# Reshaping a nanobody against a PadR regulator

A tryptophan on a β-strand offers its broad indole ring to any binder approaching this site on PadR, a PadR family transcriptional regulator from Armatimonadota. Nearby lie a proline-rich loop and a helix bearing aromatic and charged side chains.

Target sequence: MARELPRNDIPVFVLAVLESGPAHGYAIAREIDRRCDGGLVLRDGALYPALRALEDDGLIVGEWQPSTESGGPPRKTYRLTDEGKLEATRRATLWRSYAKNVERILGTLGGQDAEPAI

Starting nanobody: EVQLLESGGGEVQPGGSLRLSCAASGFTVSSYPMSWYRQAPGKQREWVSTIDAGGKLFYAESVKGRFTISRDNAKNTLYLQMSSLRAEDTAVYYCAKLKPDYDETQNEDNYYWGQGTLVTVKP

Predicted starting complex, target first:
Amino acid sequence: MARELPRNDIPVFVLAVLESGPAHGYAIAREIDRRCDGGLVLRDGALYPALRALEDDGLIVGEWQPSTESGGPPRKTYRLTDEGKLEATRRATLWRSYAKNVERILGTLGGQDAEPAI
Amino acid sequence: EVQLLESGGGEVQPGGSLRLSCAASGFTVSSYPMSWYRQAPGKQREWVSTIDAGGKLFYAESVKGRFTISRDNAKNTLYLQMSSLRAEDTAVYYCAKLKPDYDETQNEDNYYWGQGTLVTVKP
């Protein structure tokens, strides 16, 4: 069942996608969808406010680039700043620690016969 | 309230020049990417040129070397200097501002538009 992506989690997911390289906003949304195999839904109205907030905080920067499709208007491409790279790692580490603790609490409740994700 | 008011269109001979103006209000022109688009009769609206907030310039291949986009921050005005005009440049020219929550420049709903100014290059 697909669930809407929680608003508070969008910034860390954006940072995680941009760790793999620069991307424009549509590509970021598509990559989140791909990594989640459709299990989480990112609505248009939630992504761009997150991008603006991350840019205002100095964690990402957007730059207008020529269209790779040739002949069209430029597109805004986002990349991590140096501070953004550090913050992405920090937030991912905290999230992974939290997720590990959640798995410990749940034990086998609602789970399959699978090794813990790490 | 965002408002864009184009002017400077008219009739011109082939090889001639015109300067289009777009007076903006409700925002600071230098703080946002600003674009020119055009629409010839019976055709889809097409991108002409963009200047970003940092002053980086972009041109469609069909106008590169002939058109110059610029702005005057004191007058809060965007310009398009057109030179070496050809019959295929005949169109209504539109000033456009991308809405603040969008970075996609290919969707017309993502822009504020002016009313347009007609440029006619005589055959």
């Amino acid at each position: 069942m697909a669930r809407e992506l929680p608003r508070n989690d969008i910034p860390v997911f954006v940072l995680a996608v941009l760790e793999s390289g620069p991307a424009h906003g549509y590509a970021i949304a598509r990559e989140i969808d791909r990594r989640c195999d459709g299990g989480l839904v990112l609505r248009d109205g939630a992504l761009y406010p997150a991008l603006r907030a991350l840019e205002d905080d100095g964690l990402i920067v957007g730059e207008w680039q020529p269209s790779t499709e040739s002949g069209g208007p430029p597109r805004k491409t986002y990349r991590l700043t140096d501070e953004g790279k550090l913050e992405a790692t920090r937030r991912a580490t905290l999230w992974r620690s939290y997720a590990k603790n959640v798995e410990r609490i749940l034990g086998t409740l609602g789970g399959q016969d699978a090794e813990p994700a790490i | 309230e965002v408002q864009l008011l184009e002017s400077g269109g008219g009739e011109v001979q082939p090889g001639g020049s015109l300067r289009l103006s777009c007076a903006a209000s409700g925002f600071t022109v230098s703080s946002y990417p600003m674009s020119w688009y055009r629409q010839a009769p019976g055709k889809q609206r097409e991108w002409v040129s963009t200047i970003d907030a940092g002053g980086k310039l972009f041109y469609a291949e069909s106008v590169k070397g002939r058109f110059t986009i610029s702005r005057d921050n004191a007058k809060n005005t965007l310009y398009l200097q057109m030179s070496s005009l050809r019959a295929e440049d005949t169109a209504v020219y539109y000033c456009a501002k991308l809405k603040p929550d969008y970075d996609e420049t290919q969707n017309e709903d993502n822009y504020y538009w002016g009313q347009g100014t007609l440029v006619t290059v005589k055959p």

All structures and effects on binding here were computed, not measured, and reflect how a structure prediction model judged each interface. Residues are numbered sequentially along each chain, with no antibody numbering scheme.

At the start, binder Pro33, Asp52, Phe58 and Thr105 surrounded the target's Trp64. Binder Trp47 lay along the target's Gly72–Pro74 loop, and binder Glu104 paired with target Arg75. Each variant was built on the best design so far, called the baseline, and compared with it.

## Phe58Gln

The framework substitution Phe58Gln lowered predicted affinity and was not kept. The phenylalanine had rested against target Trp64, Pro66 and Pro74, whereas the glutamine variant could not be placed with confidence. A flexible, polar amide was probably a poor replacement for an aromatic face among those rings.

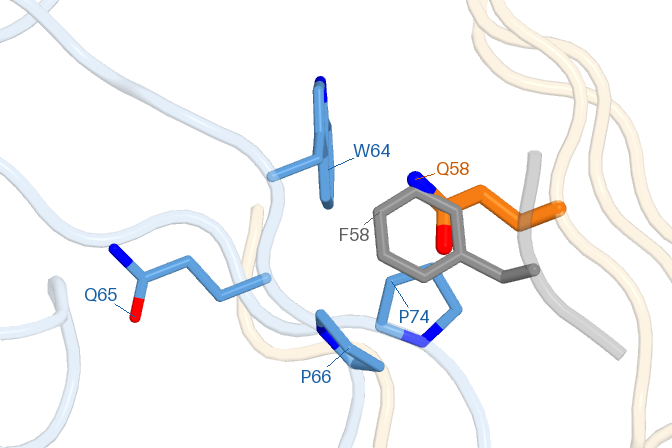
Phe58Gln, with the old side chain in gray, the new one in orange, and target Trp64, Gln65, Pro66 and Pro74 in blue. Each close-up shows one of several predicted models, with close polar atoms joined by dashes; the text counts only contacts that most of the models share.

## Asp52Thr

Asp52Thr, in CDR2, gave a large predicted gain and became the baseline. Both side chains touched target Trp64, but threonine is uncharged and carries a methyl group, so it likely avoided the cost of burying a carboxylate against the indole. Elsewhere, binder Gln106 gained a hydrogen bond to the backbone of target Pro73.

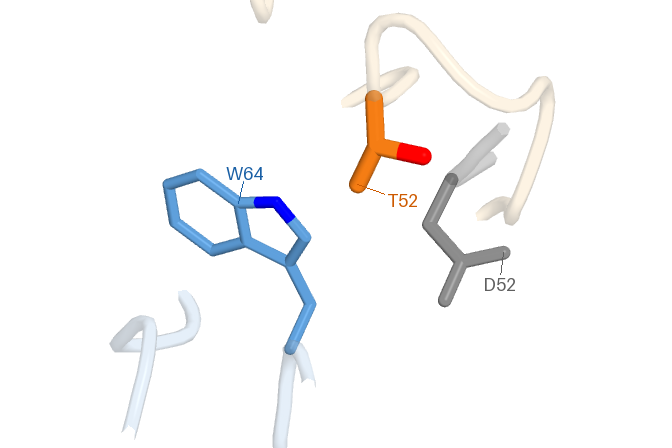
Asp52Thr beside target Trp64.

## Thr52Trp

With Thr52Trp, the nanobody was a far poorer predicted binder, so threonine stayed. Where threonine had fitted against target Trp64, tryptophan left the complex without a reliable arrangement. The space was probably too tight for a second indole.

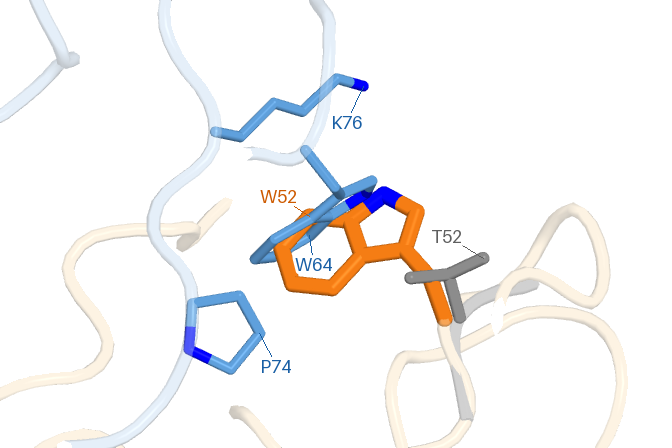
Thr52Trp laid onto the earlier design's pose, with target Trp64, Pro74 and Lys76.

## Pro100Asp

Predicted affinity was higher with Pro100Asp in CDR3, and this substitution was carried forward. Neither residue touched the target consistently, but binder Tyr102 now settled against Tyr48, Leu51 and Arg52 on the target's helix. Removing proline's backbone restraint may have let the loop present its tyrosine better.

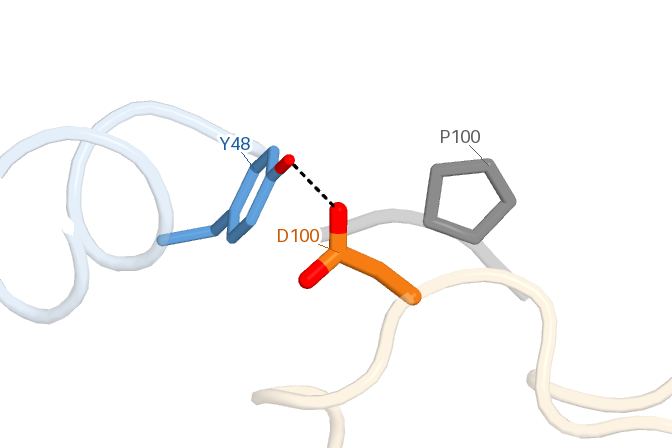
Pro100Asp, shown with target Tyr48.

## Thr50Val

Thr50Val, in CDR2, left predicted affinity about the same and was not adopted. These similarly shaped side chains both leaned on target Pro74, suggesting that threonine's hydroxyl mattered little. Binder Phe58 lost its contact with target Gln65 at no evident cost.

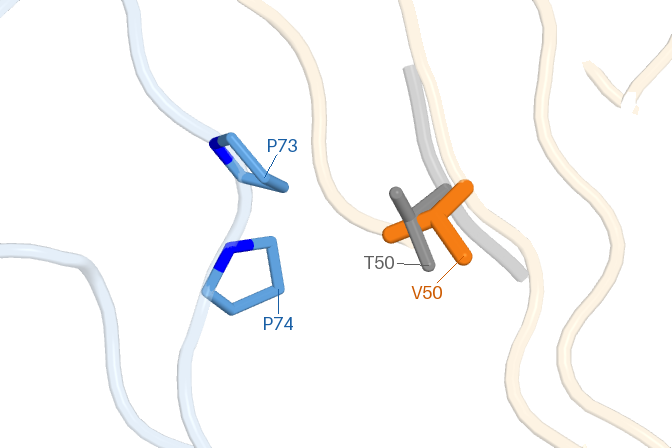
Thr50Val near target Pro73 and Pro74.

## Asp101Trp

The CDR3 substitution Asp101Trp brought a predicted loss and was dropped. Aspartate had only grazed target Arg52, Trp64 and Lys76. Tryptophan reached target Tyr48, and binder Asp103 gained hydrogen bonds to that tyrosine and the target's Gly25 backbone. However, binder Tyr102 lost its packing against target Tyr48, Leu51 and Arg52, so the new ring seems to have displaced a more useful one.

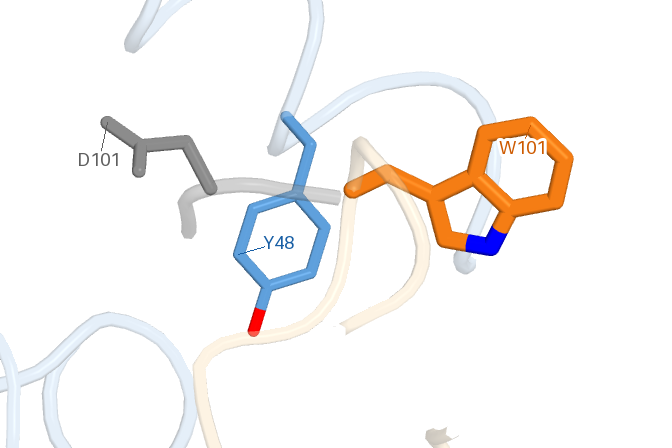
Asp101Trp and target Tyr48, with the old binder laid onto the new pose.

## Pro33Lys

Pro33Lys, in CDR1, made a poorer predicted binder, and proline remained. Lysine still lay against target Trp64, but binder Tyr102 lost its contacts with target Leu51 and Arg52 and its hydrogen bond to target Glu55. The long, charged side chain may have disturbed the seating of CDR3.

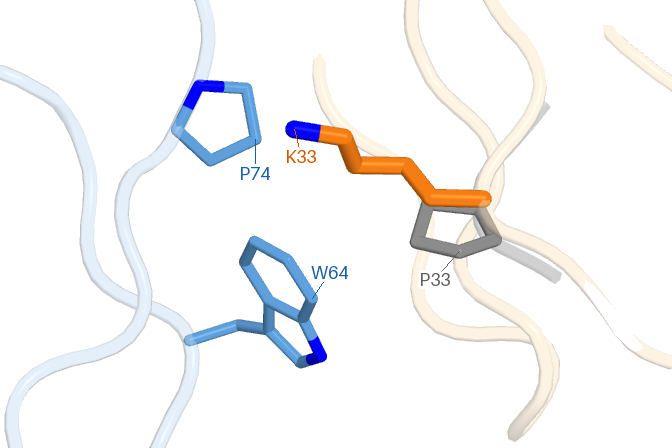
Pro33Lys with target Trp64 and Pro74.

## Thr52Asp + Asp100Pro + Tyr102Ala

Together, Thr52Asp + Asp100Pro + Tyr102Ala lowered predicted affinity, leaving the baseline in place. Binder position 52 still touched target Trp64, and position 100 still had no stable partner. Binder Tyr102 had contacted target Tyr48, Leu51, Arg52, Glu55 and Tyr78, and alanine held none of them.

New interactions, including a salt bridge from binder Asp101 to target Arg52, did not compensate. Because two helpful substitutions were also reversed, the loss cannot be assigned to the missing tyrosine alone.

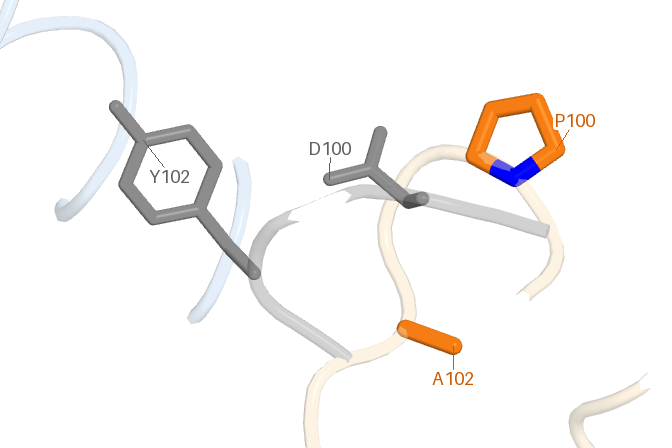
Tyr102Ala and Asp100Pro, with the old binder laid onto the new pose and no target residue near enough to draw.

## Thr52Asn + Asp101Gly + Tyr102Ile

The combination Thr52Asn + Asp101Gly + Tyr102Ile was a predicted loss and was set aside. Asparagine kept the contact with target Trp64, glycine only brushed target Tyr48, and isoleucine found no lasting partner. Binder Asp103 meanwhile engaged target Tyr48 and Tyr78. Hydrophobicity alone may not replace tyrosine's ring and hydroxyl, though the polar asparagine or flexible glycine could also have been responsible.

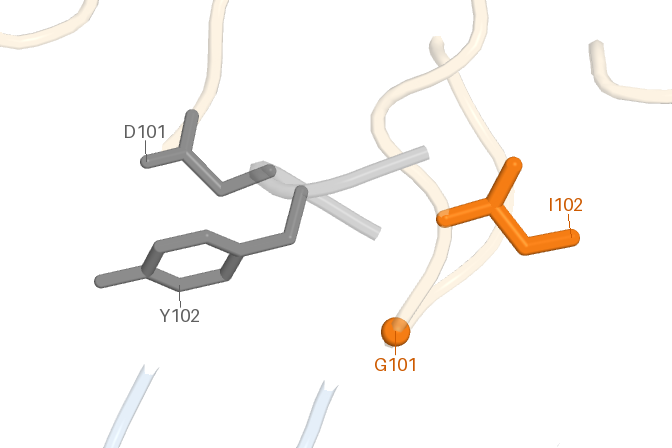
Tyr102Ile and Asp101Gly, with the old binder overlaid on the new pose and no target residue close enough to show.

## Glu104Gly

Predicted affinity was lower with Glu104Gly in CDR3, so glutamate was retained. The salt bridge to target Arg75 disappeared, and glycine merely skimmed the surface. The binder also shifted: its Thr105 came off target Trp64 and Pro73, and its Tyr102 lost the hydrogen bond to target Glu55. The charge pair probably helped hold the whole loop in position.

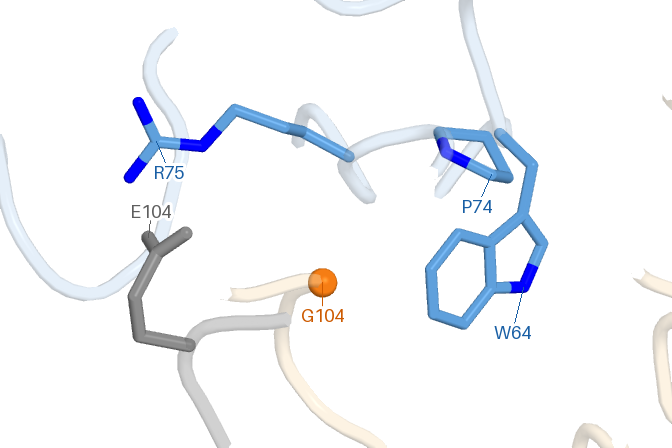
Glu104Gly with target Trp64, Pro74 and Arg75, the old binder laid onto the new pose.

## Thr52Val + Asp103Tyr + Tyr111Trp

Thr52Val + Asp103Tyr + Tyr111Trp produced a better predicted binder, which became the baseline. Valine kept threonine's contact with target Trp64 while shedding the hydroxyl. In CDR3, Tyr103 met target Tyr48, where aspartate had lacked a consistent contact, and Trp111 rested on target Pro73, which tyrosine had scarcely reached. The backbone of binder Glu104 also gained a hydrogen bond to target Tyr48.

Broader nonpolar contact is a plausible explanation, but no variant separated the three contributions.

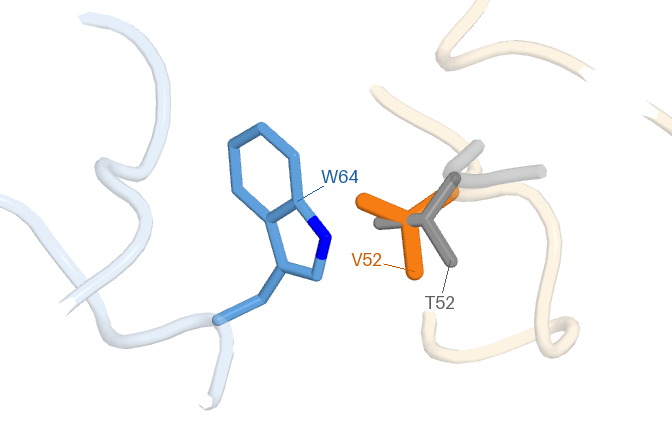
Thr52Val beside target Trp64.

## Pro33Leu + Glu104Asp + Gln106Pro

Predicted affinity held roughly level with Pro33Leu + Glu104Asp + Gln106Pro, and the baseline stood. Leucine still met target Trp64. Aspartate preserved the salt bridge to target Arg75, though not the contacts with target Tyr26 and Tyr48, while proline stayed against Arg75 but let go of target Pro73.

Binder Leu98 gained a contact with target Trp64, and binder Asp101 lost a salt bridge to target Lys76. The substitutions may each have been tolerated, or their effects may have cancelled.

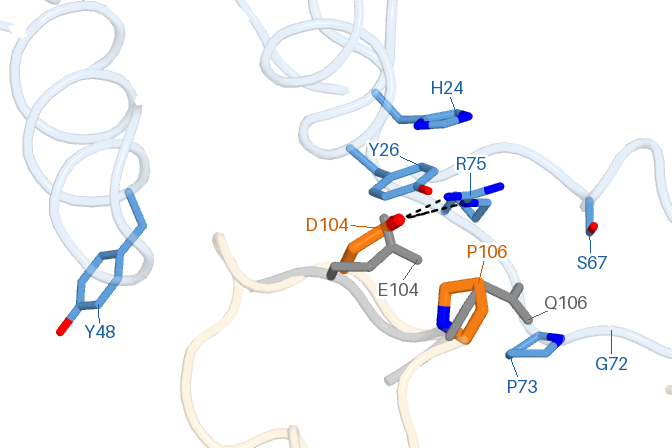
Glu104Asp and Gln106Pro among target residues including Tyr26, Tyr48, Pro73 and Arg75.

## Val52Leu

Val52Leu was neither a clear predicted gain nor a loss, so valine stayed. Leucine also sat against target Trp64, although binder Lys56 lost its hydrogen bond to that residue's backbone and binder Phe58 parted from target Gln65. The position apparently had room for one extra carbon.

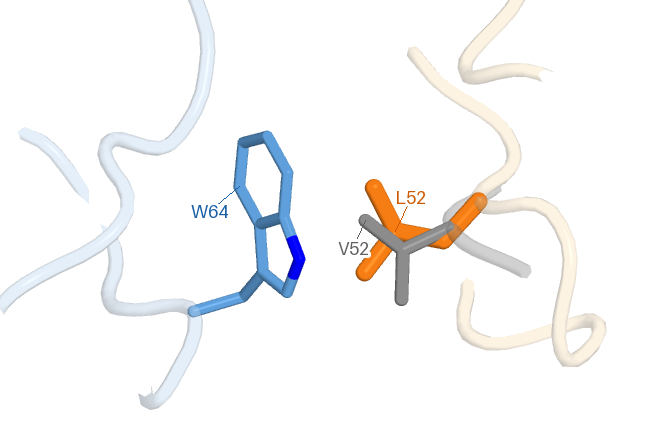
Val52Leu next to target Trp64.

## Thr105Ala

Thr105Ala, in CDR3, made a comparable predicted binder and was not carried forward. Alanine remained against target Trp64 and Pro73 but could not form threonine's hydrogen bond to the target's Pro74 backbone. Either that bond was worth little, or new contacts offset it: binder Leu98 met target Trp64, and binder Asp101 packed against target Lys76.

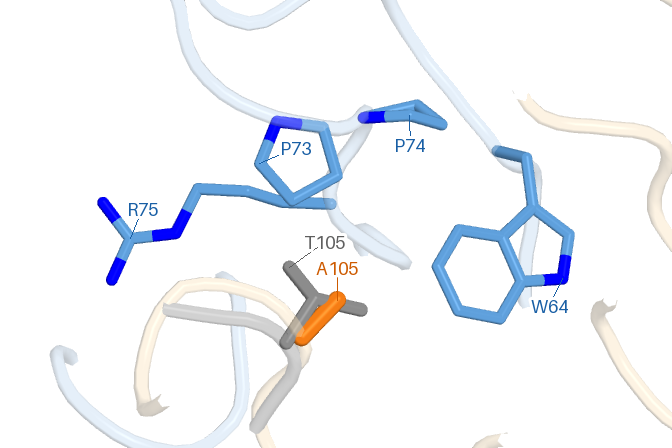
Thr105Ala with target Trp64, Pro73, Pro74 and Arg75.

## Thr105Phe

Thr105Phe lowered predicted affinity and was not kept. The ring touched target Trp64, Pro73 and Pro74 without threonine's hydrogen bond. Binder Asp101 lost its salt bridge to target Lys76, and binder Glu104 traded a hydrogen bond with target Tyr48 for one with the target's Gly25 backbone. Since alanine had managed without the hydroxyl, bulk was the likelier problem.

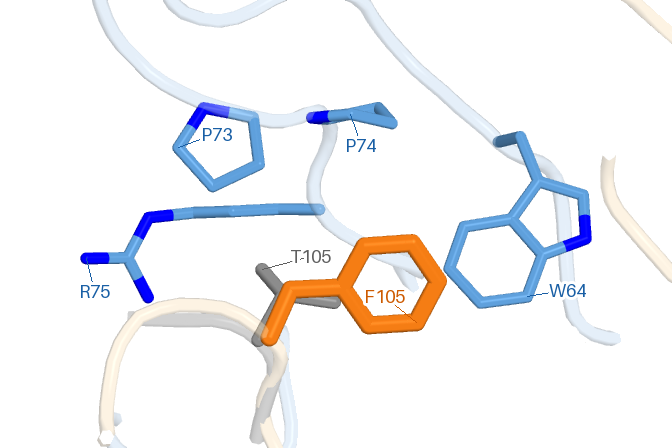
Thr105Phe with target Trp64, Pro73, Pro74 and Arg75.

## The resulting design

The best design carried Asp52Val + Pro100Asp + Asp103Tyr + Tyr111Trp. Its predicted affinity was far higher than the starting nanobody's, and its interface was modelled with moderate confidence.

Final sequence: EVQLLESGGGEVQPGGSLRLSCAASGFTVSSYPMSWYRQAPGKQREWVSTIVAGGKLFYAESVKGRFTISRDNAKNTLYLQMSSLRAEDTAVYYCAKLKDDYYETQNEDNWYWGQGTLVTVKP

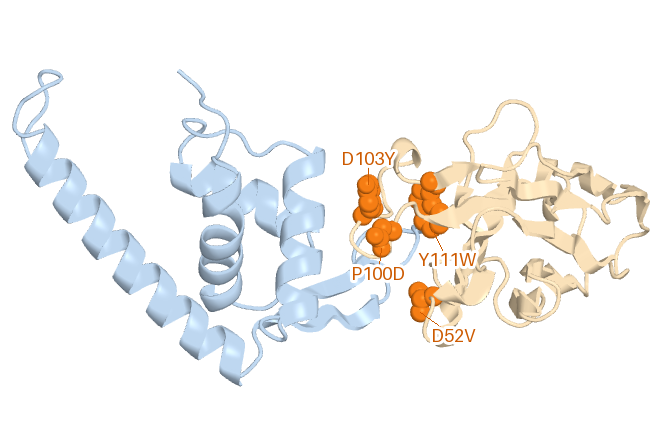
The whole final complex, with the target in pale blue, the binder in pale orange and side chains that differ from the start as orange spheres.

## What this target wants from a binder

Around target Trp64 and the neighbouring prolines, the predictions favored close, largely nonpolar packing. That meant an aromatic ring at binder position 58 and a modest, uncharged side chain at 52, such as threonine, valine or leucine. Small residues suited binder positions 50 and 105, while binder Trp47 and Trp111 covered the target's loop.

Along the target's helix, the favored design used binder Tyr102 and Tyr103, with aspartate preferred to proline at position 100. Acidic CDR3 residues matched the target's positive charges: in the final model, binder Asp100, Asp101 and Glu104 paired with target Arg52, Lys76 and Arg75, respectively.

The predictions disfavored aspartate at binder position 52, lysine at 33, glutamine at 58, glycine at 104, and large aromatic rings at 52, 101 or 105. They favored keeping CDR3 seated over adding a contact that unsettled its neighbours.